Reshaping a minibinder for a PCNA-interacting partner

The target is a PCNA-interacting partner from an annelid worm, possibly just one domain of it. The binder is an 83-residue miniprotein.

Target sequence: LKLYAEQLILSYLELLVNSRNELSLATVINVPDRDIDHQSFTHIKHEAAKRNLSIYQTILSFITRIRLGGKSYAPPSDNPLTNHIKGLSEFVDVLNKLHSILEE

Starting binder: SPPPRYKTILEVERDADGDRVLVADHLLRLKSGDWFPLAVGRFNVETGETRASEESLKKNFTEEEIAEMKKEFEEAKKEVAAQ

Predicted structure:
């Protein structure tokens, strides 16, 4: 019997090994709660498919574009990620920290 | 031949104001073989504004790789502006 925390850690590790692991991503993206419900996740998945990218790559790219700043950049209003900038940004911060640790 | 150390994905999007924006995603290949987005370049075709992840580029990519990326981006800027 594995503890809940162990399953979350394993899901993060599986995602870091293979960014295309959608089950692992779905498991951790909204834990803690980031206001990314199932419907929103499905829309984000469809957006990634349109771009021919993994969901992970799509999220990282989207947040990085915004973090460049500039007074004239407003993310596309029809991009489903635009409604989840805060939650996705928090998730990206976790992923970046984990990536940095694993490169050691 | 060995797989490349990095790759660049270029696209043109429409921002919320309807401006064409050229975006470059620069991804580094991890030991697992997966691609990790580490740097972005962004050019607004209508306003001329350019932004790039300069600190991340210098931290994660070689000078030769950065020069190659900038050359490719400048060529893409010219192509989009000609449309």
């Amino acid at each position: 019997l594995k503890l809940y925390a162990e399953q979350l850690i394993l899901s993060y590790l599986e995602l870091l090994v293979n960014s295309r692991n959608e089950l692992s991503l779905a498991t951790v993206i909204n834990v803690p709660d980031r206001d990314i419900d199932h419907q929103s996740f499905t829309h984000i998945k469809h957006e990634a498919a349109k771009r021919n990218l993994s969901i992970y790559q799509t999220i990282l790219s989207f947040i990085t574009r915004i973090r460049l700043g500039g007074k004239s950049y407003a993310p596309p209003s029809d991009n489903p990620l635009t409604n989840h900038i805060k939650g996705l940004s928090e998730f990206v911060d976790v992923l970046n920290k984990l990536h940095s640790i694993l490169e050691e | 031949s060995p797989p490349p150390r990095y790759k660049t994905i270029l696209e043109v999007e429409r921002d919320a104001d309807g401006d064409r924006v050229l975006v470059a995603d620069h991804l580094l290949r991890l030991k697992s073989g997966d691609w990790f987005p580490l740097a972005v370049g962004r050019f607004n075709v209508e306003t001329g504004e350019t932004r790039a992840s300069e600190e991340s580029l210098k931290k994660n990519f070689t000078e030769e790789e950065i020069a190659e990326m900038k050359k490719e981006f400048e060529e893409a800027k010219k192509e989009v502006a000609a449309q």

The site is largely helical, including the target's Gln57 to Gly69 stretch, and takes in the loop carrying its Tyr73. The binder meets it mainly with beta strands.

All structures here are computed, and the effect of each substitution is inferred from those predictions rather than measured. Substitutions are always in the binder, and each mutant is compared with the parent sequence, the best design so far.

1. Do p.Glu13Asn, p.Asp15Ser and p.Arg51Lys together reduce the binder's affinity for the target? Result: Yes, predicted affinity falls sharply, and no reliable bound structure emerges. In the parent sequence, Glu13 on the first strand forms a salt bridge with target Arg65 and a hydrogen bond with target Tyr73. Neutral asparagine cannot form that bridge, a plausible cause, though the substitutions cannot be separated.

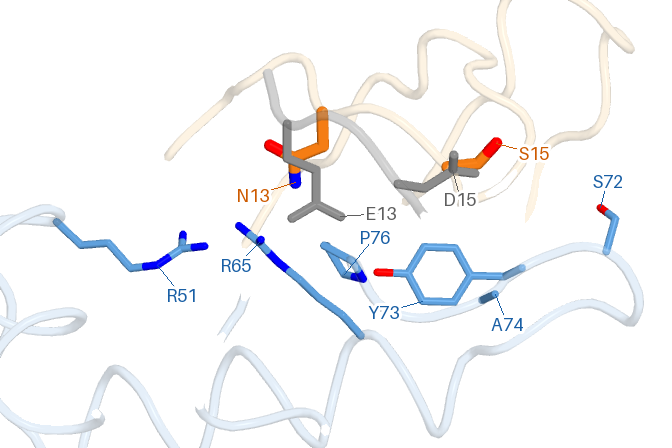
Binder p.Glu13Asn and p.Asp15Ser near target Arg65, Tyr73 and Pro76, with old side chains gray, new ones orange and target residues blue. Each close-up shows one of several predicted models, with close polar atoms joined by dashes; some don't hold up in repeat predictions, and the text doesn't count them.

2. What is the best estimate: do p.Val21Leu and p.Arg42Thr strengthen, weaken or preserve binding? Result: They weaken it, by this estimate. Leu21 rests against target Tyr73 as valine did. On the third strand, Arg42 lay against target Leu68 and Tyr73 and hydrogen-bonded to the backbone of Arg65 and Gly69. Threonine keeps no lasting contact, probably because it is too short.

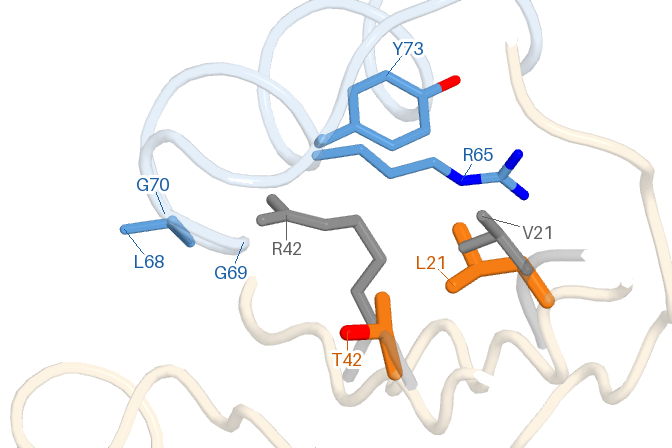
Binder p.Arg42Thr and p.Val21Leu with target Arg65, Leu68, Gly69 and Tyr73.

3. Would p.Val23Phe strengthen the binder's grip? Result: Yes, predicted binding strengthens, and this mutant becomes the parent sequence. Valine on the second strand packed against target Arg65, while phenylalanine reaches Tyr73 too. A broad aromatic face likely suits the flat arginine group and the tyrosine ring. Nearby, binder Asp25 gains a salt bridge with target Arg51, although binder Leu27 leaves target Gln57.

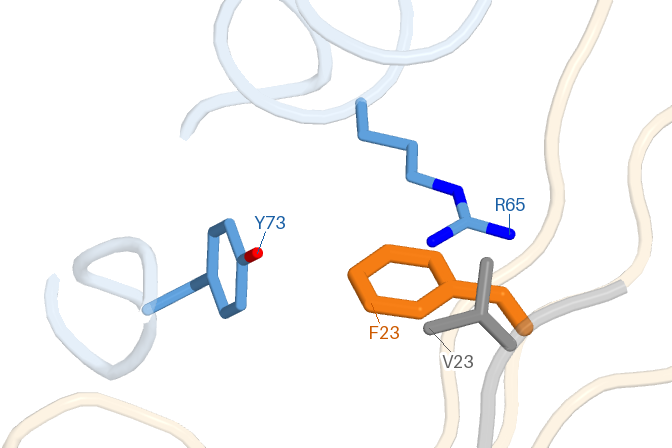
Binder p.Val23Phe with target Arg65 and Tyr73.

4. Should I worry that p.Leu38Phe, p.Arg42Lys and p.Asn44Asp might wreck binding? Result: Yes, binding is predicted to worsen greatly. Phe38 loses leucine's contact with target His99, and Asp44 loses asparagine's faint touch on target Ser72. Lys42 still reaches target Leu68 and Gly69 but not Tyr73, so keeping the charge does not keep all of arginine's contacts. Any of these could contribute.

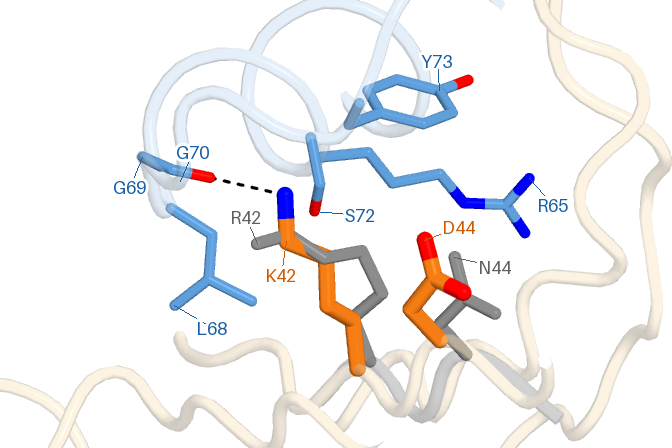
Binder p.Arg42Lys and p.Asn44Asp with target Leu68, Gly69, Ser72 and Tyr73.

5. Do p.Glu11Asp, p.Leu38Met and p.Arg42Lys reduce affinity? Result: Yes, modelled affinity drops steeply. On the first strand, Asp11 retains glutamate's salt bridges to target Arg51 and Arg65. Suspicion falls more on Met38, which leaves target His99, and Lys42, which again misses target Tyr73.

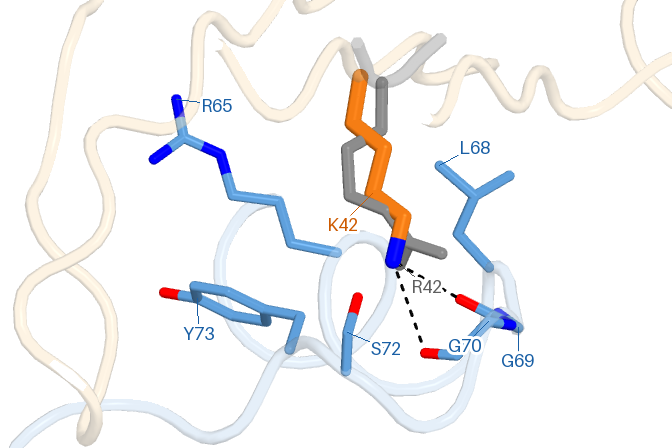
Binder p.Arg42Lys with target Leu68, Gly69 and Tyr73.

6. Is p.Glu11Ile expected to strengthen, weaken or preserve binding? Result: Weaken it, by this estimate. Isoleucine gives up the salt bridges to target Arg51 and Arg65 and only grazes the latter. Binder Glu13 picks up target Arg51 but lets go of Tyr73 and Pro76. A nonpolar side chain seems a poor partner for these arginines.

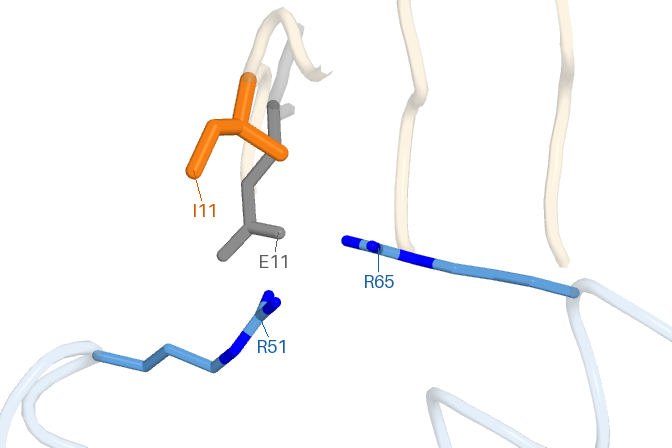
Binder p.Glu11Ile with target Arg51 and Arg65.

7. Would p.Arg51Ser tighten the grip? Result: No, predicted binding stays roughly where it was. The binder's Arg51, on the fourth strand, lay along target Leu68, Gly69 and Gly70 and hydrogen-bonded to the Leu68 backbone. Serine keeps only the packing against Leu68, which suggests the rest is dispensable here.

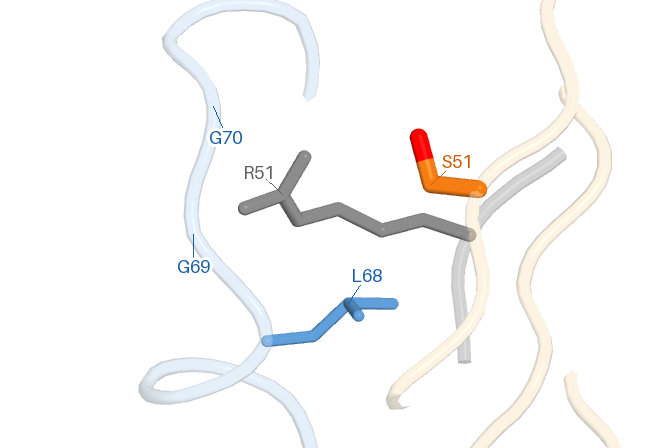
Binder p.Arg51Ser with target Leu68, Gly69 and Gly70.

8. Is there reason to fear that p.Leu28Arg, p.Leu38Phe and p.Arg42Lys will spoil binding? Result: Yes, predicted binding is much poorer. Leu28 had no lasting target contact, and arginine merely brushes target Glu103. Phe38 again loses target His99, and Lys42 loses target Tyr73. Lysine at 42 keeps appearing in poor mutants, but always alongside a change at 38, so its own share is uncertain.

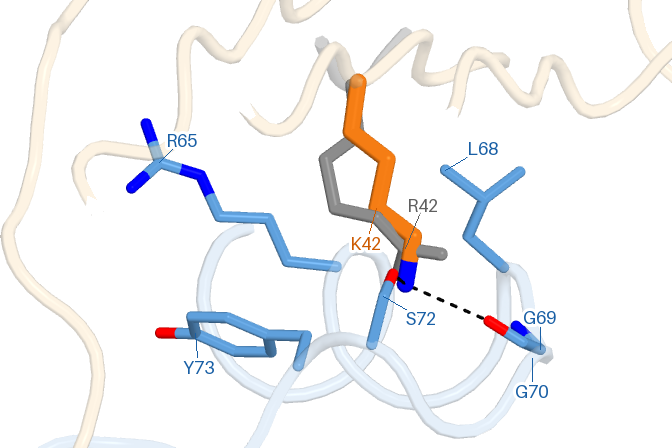
Binder p.Arg42Lys with target Leu68, Gly69 and Tyr73.

9. Do p.Glu11Gln and p.Ser53Gln lower affinity? Result: Yes, computed affinity decreases. Gln11 trades the salt bridges to target Arg51 and Arg65 for a hydrogen bond to Arg65, and binder Glu13 again shifts from target Tyr73 and Pro76 toward Arg51. In a binder loop, Gln53 packs against target Leu68, which serine only skimmed. The lost charge may matter in this setting, but neither substitution is tested alone.

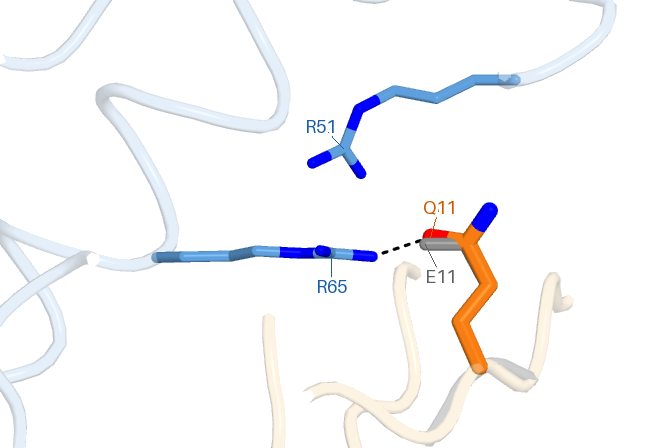
Binder p.Glu11Gln with target Arg51 and Arg65.

10. By the best estimate, does p.Leu28Lys strengthen, weaken or preserve binding? Result: It is predicted to weaken it. Neither side chain at this second-strand position holds on to the target, so direct contacts do not explain the outcome. Binder Ser32 and Leu38 slip from target Val17 and His99 respectively, perhaps because the leucine helps shape the binder's own sheet.

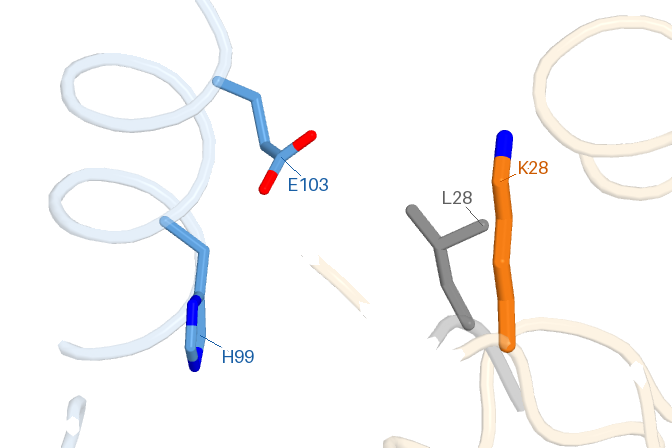
Binder p.Leu28Lys with target His99 and Glu103.

11. Would p.Leu30Val, p.Val40Phe and p.Arg51Glu strengthen the grip? Result: No, the modelled grip is far weaker. Val30 settles against target Glu103, and Phe40 adds target Ser61 to valine's contacts with Thr64, Arg65 and Leu68. Binder Glu51 loses arginine's backbone hydrogen bond and hardly reaches the target. Since serine is tolerated at 51, the new negative charge or crowding by Phe40 is a likelier cause than that lost bond.

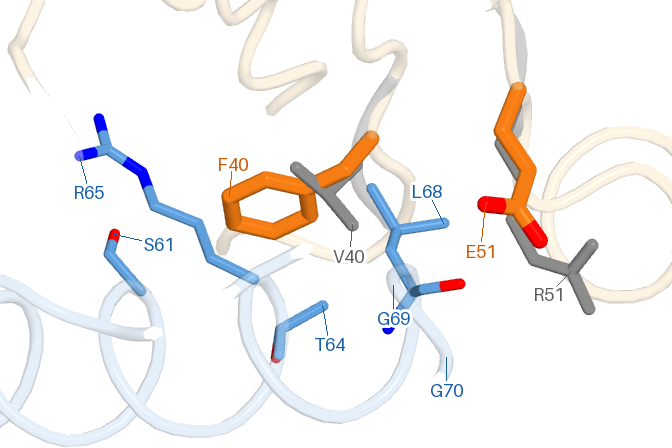
Binder p.Val40Phe and p.Arg51Glu with target Ser61, Thr64, Arg65, Leu68 and Gly69.

12. Should I worry about p.Glu13Lys, p.Phe36Leu and p.Ala39Leu? Result: Yes, predicted binding deteriorates badly, leaving no trustworthy bound structure. Lys13 puts a positive charge where glutamate paired with target Arg65, which could repel it. Leu36 also replaces a ring that lay against target Leu16, Tyr56, Leu60 and His99, and Leu39 adds bulk near target Thr64. The blame cannot be divided.

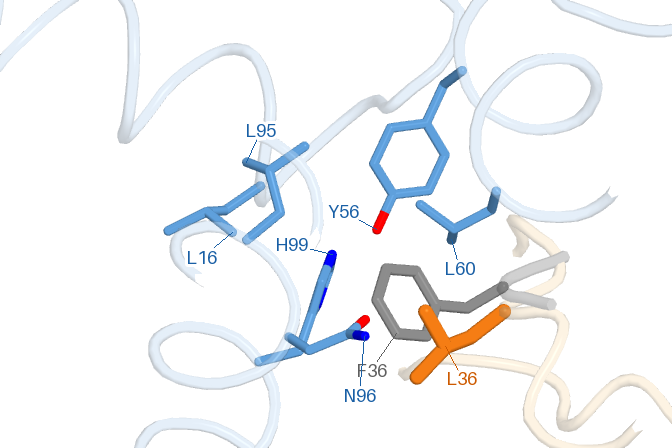
Binder p.Phe36Leu with target Leu16, Tyr56, Leu60 and His99.

13. Do p.Ala16Leu, p.Ser53Ala and p.Lys59Glu reduce affinity? Result: Yes, predicted affinity falls a long way. Binder Ala16, in a loop, made a backbone-to-backbone hydrogen bond with target Ala74. Leucine touches target Ala74 and Ser77 but loses that bond, so its bulk may push the loops out of register. Ala53 still only skims target Leu68, and binder helix position 59 has no lasting target contact, though indirect effects remain possible.

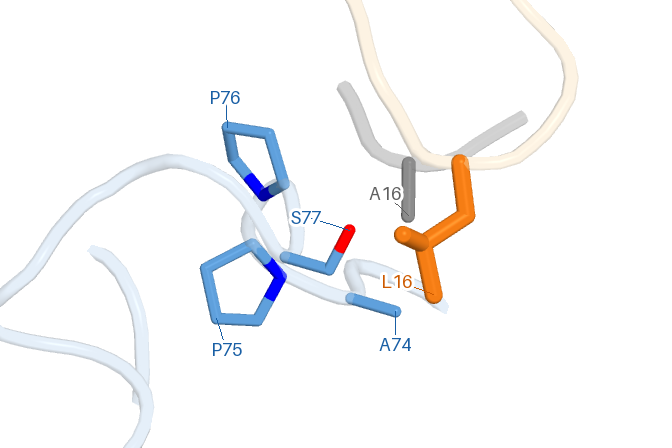
Binder p.Ala16Leu with target Ala74, Pro75, Pro76 and Ser77.

14. Are p.Phe23Asp and p.Ser53Met likely to strengthen, weaken or preserve binding? Result: They weaken it greatly, by this estimate, and the binder finds no convincing placement. Aspartate removes the ring that covered target Arg65 and Tyr73, while Ser53 had little contact to lose. Although Met53 may contribute, position 23 appears to need packing surface more than a charge opposite the arginine.

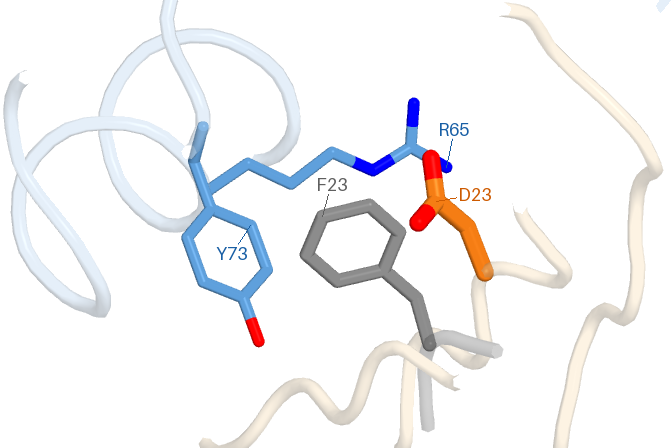
Binder p.Phe23Asp with target Arg65 and Tyr73.

15. Would p.Leu38Gln improve the grip? Result: No, predicted binding is about the same. Glutamine gives up leucine's third-strand contact with target His99, and binder Ser32 leaves target Val17, at no evident cost. Losing His99 is therefore a weak explanation for mutants 4, 5, 8 and 10. This adds to the suspicion of Lys42, without clearing phenylalanine or methionine at 38.

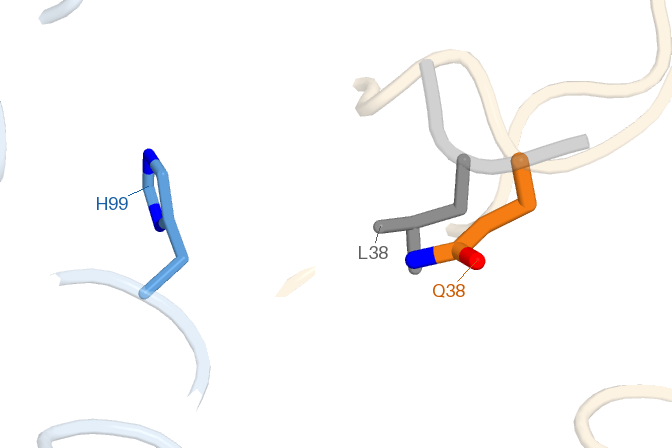
Binder p.Leu38Gln with target His99.

16. Should I worry that p.Phe36Arg and p.Arg42Met might wreck binding? Result: No, they are predicted to enhance it, and both enter the parent sequence. Arg36 gives up the ring's contacts with target Leu16, Tyr56 and Leu60, but stays against His99, hydrogen-bonds to it and forms a salt bridge with Glu103. Met42 loses the hydrogen bond to target Gly69 yet packs against Leu68, Gly69 and Tyr73. Binder Arg51 also gains hydrogen bonds to target Gly69 and Ser72. Charge pairing at 36 and a long nonpolar chain at 42 could both help, and neither earns sole credit.

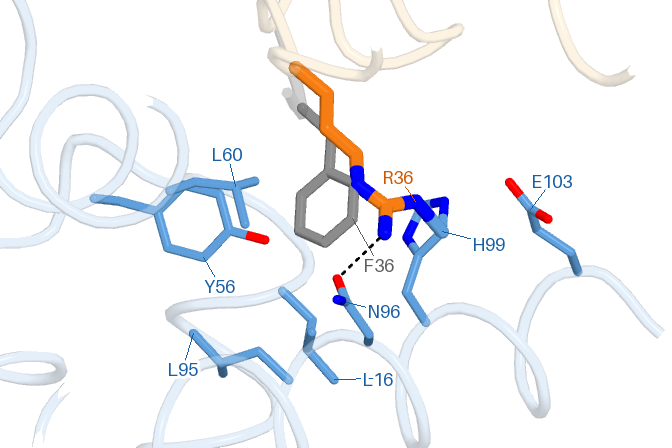
Binder p.Phe36Arg with target Leu16, Tyr56, Leu60, His99 and Glu103.

17. Do p.Asp15Phe and p.Ser32Met reduce affinity? Result: Yes, predicted affinity drops severely, and no dependable complex is modelled. Asp15 sat against target Tyr73, next to binder Ala16, while Ser32 only grazed target Val17. Both replacements are larger and more hydrophobic. A ring at 15 might crowd the target loop, but without a reliable structure that remains a guess.

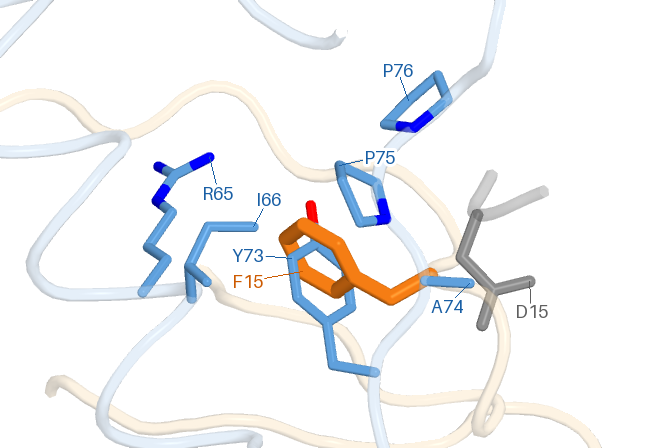
Binder p.Asp15Phe, laid onto the parent sequence's pose, with target Arg65, Tyr73, Ala74 and Pro76.

18. What is the best estimate for p.Glu11Gln, p.Pro37Ile and p.Arg51Lys: stronger, weaker or unchanged binding? Result: Stronger, by this estimate, and all three join the parent sequence. Ile37 keeps proline's contacts with target Gln57 and Leu60 and adds Ser61; its branched side chain also generally suits a strand. Gln11 exchanges its salt bridges for a hydrogen bond to target Arg65. Lys51 retains packing on target Leu68 and the Gly69 hydrogen bond, but loses the bonds to Leu68 and Ser72. Binder Met42 shifts from target Tyr73 to Arg65. Gln11 and Lys51 each appeared in poorer mutants, so Ile37 is a tempting explanation, but it is never isolated and the parent sequence has changed too.

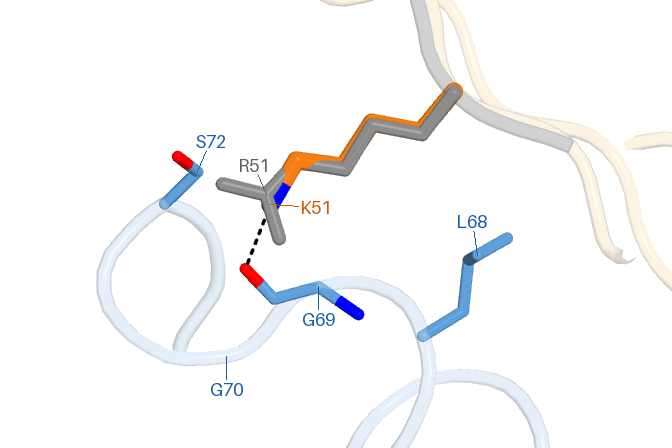
Binder p.Arg51Lys with target Leu68, Gly69, Gly70 and Ser72.

19. Would p.Glu49Gln strengthen the grip? Result: No, predicted binding hardly changes, and the parent sequence stays. Glutamate and glutamine on the fourth strand both hydrogen-bond to target Ser72, so that contact apparently needs no charge.

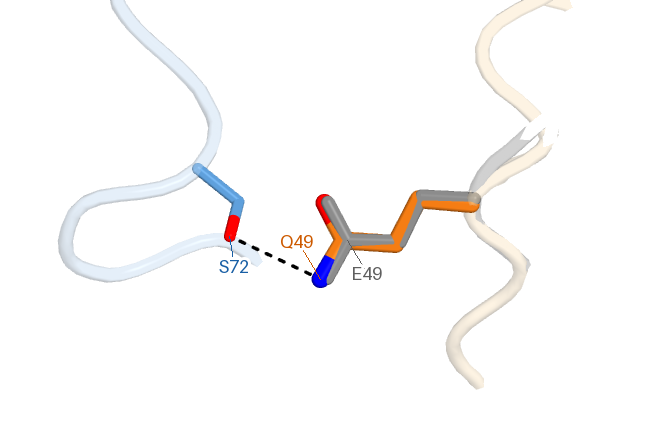
Binder p.Glu49Gln with target Ser72.

The best design overall is mutant 18, carrying p.Glu11Gln, p.Val23Phe, p.Phe36Arg, p.Pro37Ile, p.Arg42Met and p.Arg51Lys. It is predicted to bind far better than the starting binder, with a confidently modelled interface.

Final binder: SPPPRYKTILQVERDADGDRVLFADHLLRLKSGDWRILAVGMFNVETGETKASEESLKKNFTEEEIAEMKKEFEEAKKEVAAQ

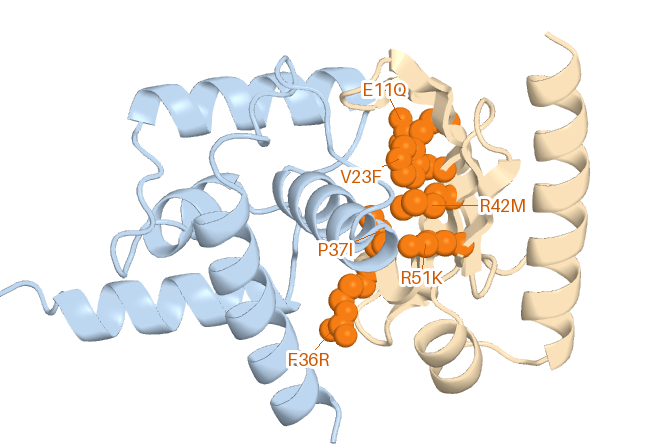
The whole final complex, with the target pale blue, the binder pale orange and side chains that differ from the start as orange spheres.

What does this target want from a binder? Around target Arg51, Arg65 and Tyr73, the predictions favor acidic side chains beside an aromatic one. Binder Glu13 pairs with both arginines, Asp25 pairs with Arg65, and Phe23 covers Arg65 and Tyr73. That ring is the only gain traced to a single substitution. Position 11 seems best kept polar, though it need not always be charged.

Along the target helix from Gln57 to Gly69, the predictions favor nonpolar packing by binder Ile37, Val40 and Met42. At the edges, they favor binder Arg36 facing target His99 and Glu103, and a small Ala16 whose backbone meets target Ala74. Binder Asp34 hydrogen-bonds to target Ser19 but is never varied. Glutamine is tolerated at binder positions 38 and 49, and serine at 51.

The predictions argue against isoleucine at binder position 11 and lysine at 28. Less certainly, because these come in combinations, they also argue against losing the acid at 13, aspartate at 23, threonine or lysine at 42, glutamate at 51, and bulky side chains at 15, 16 or 40.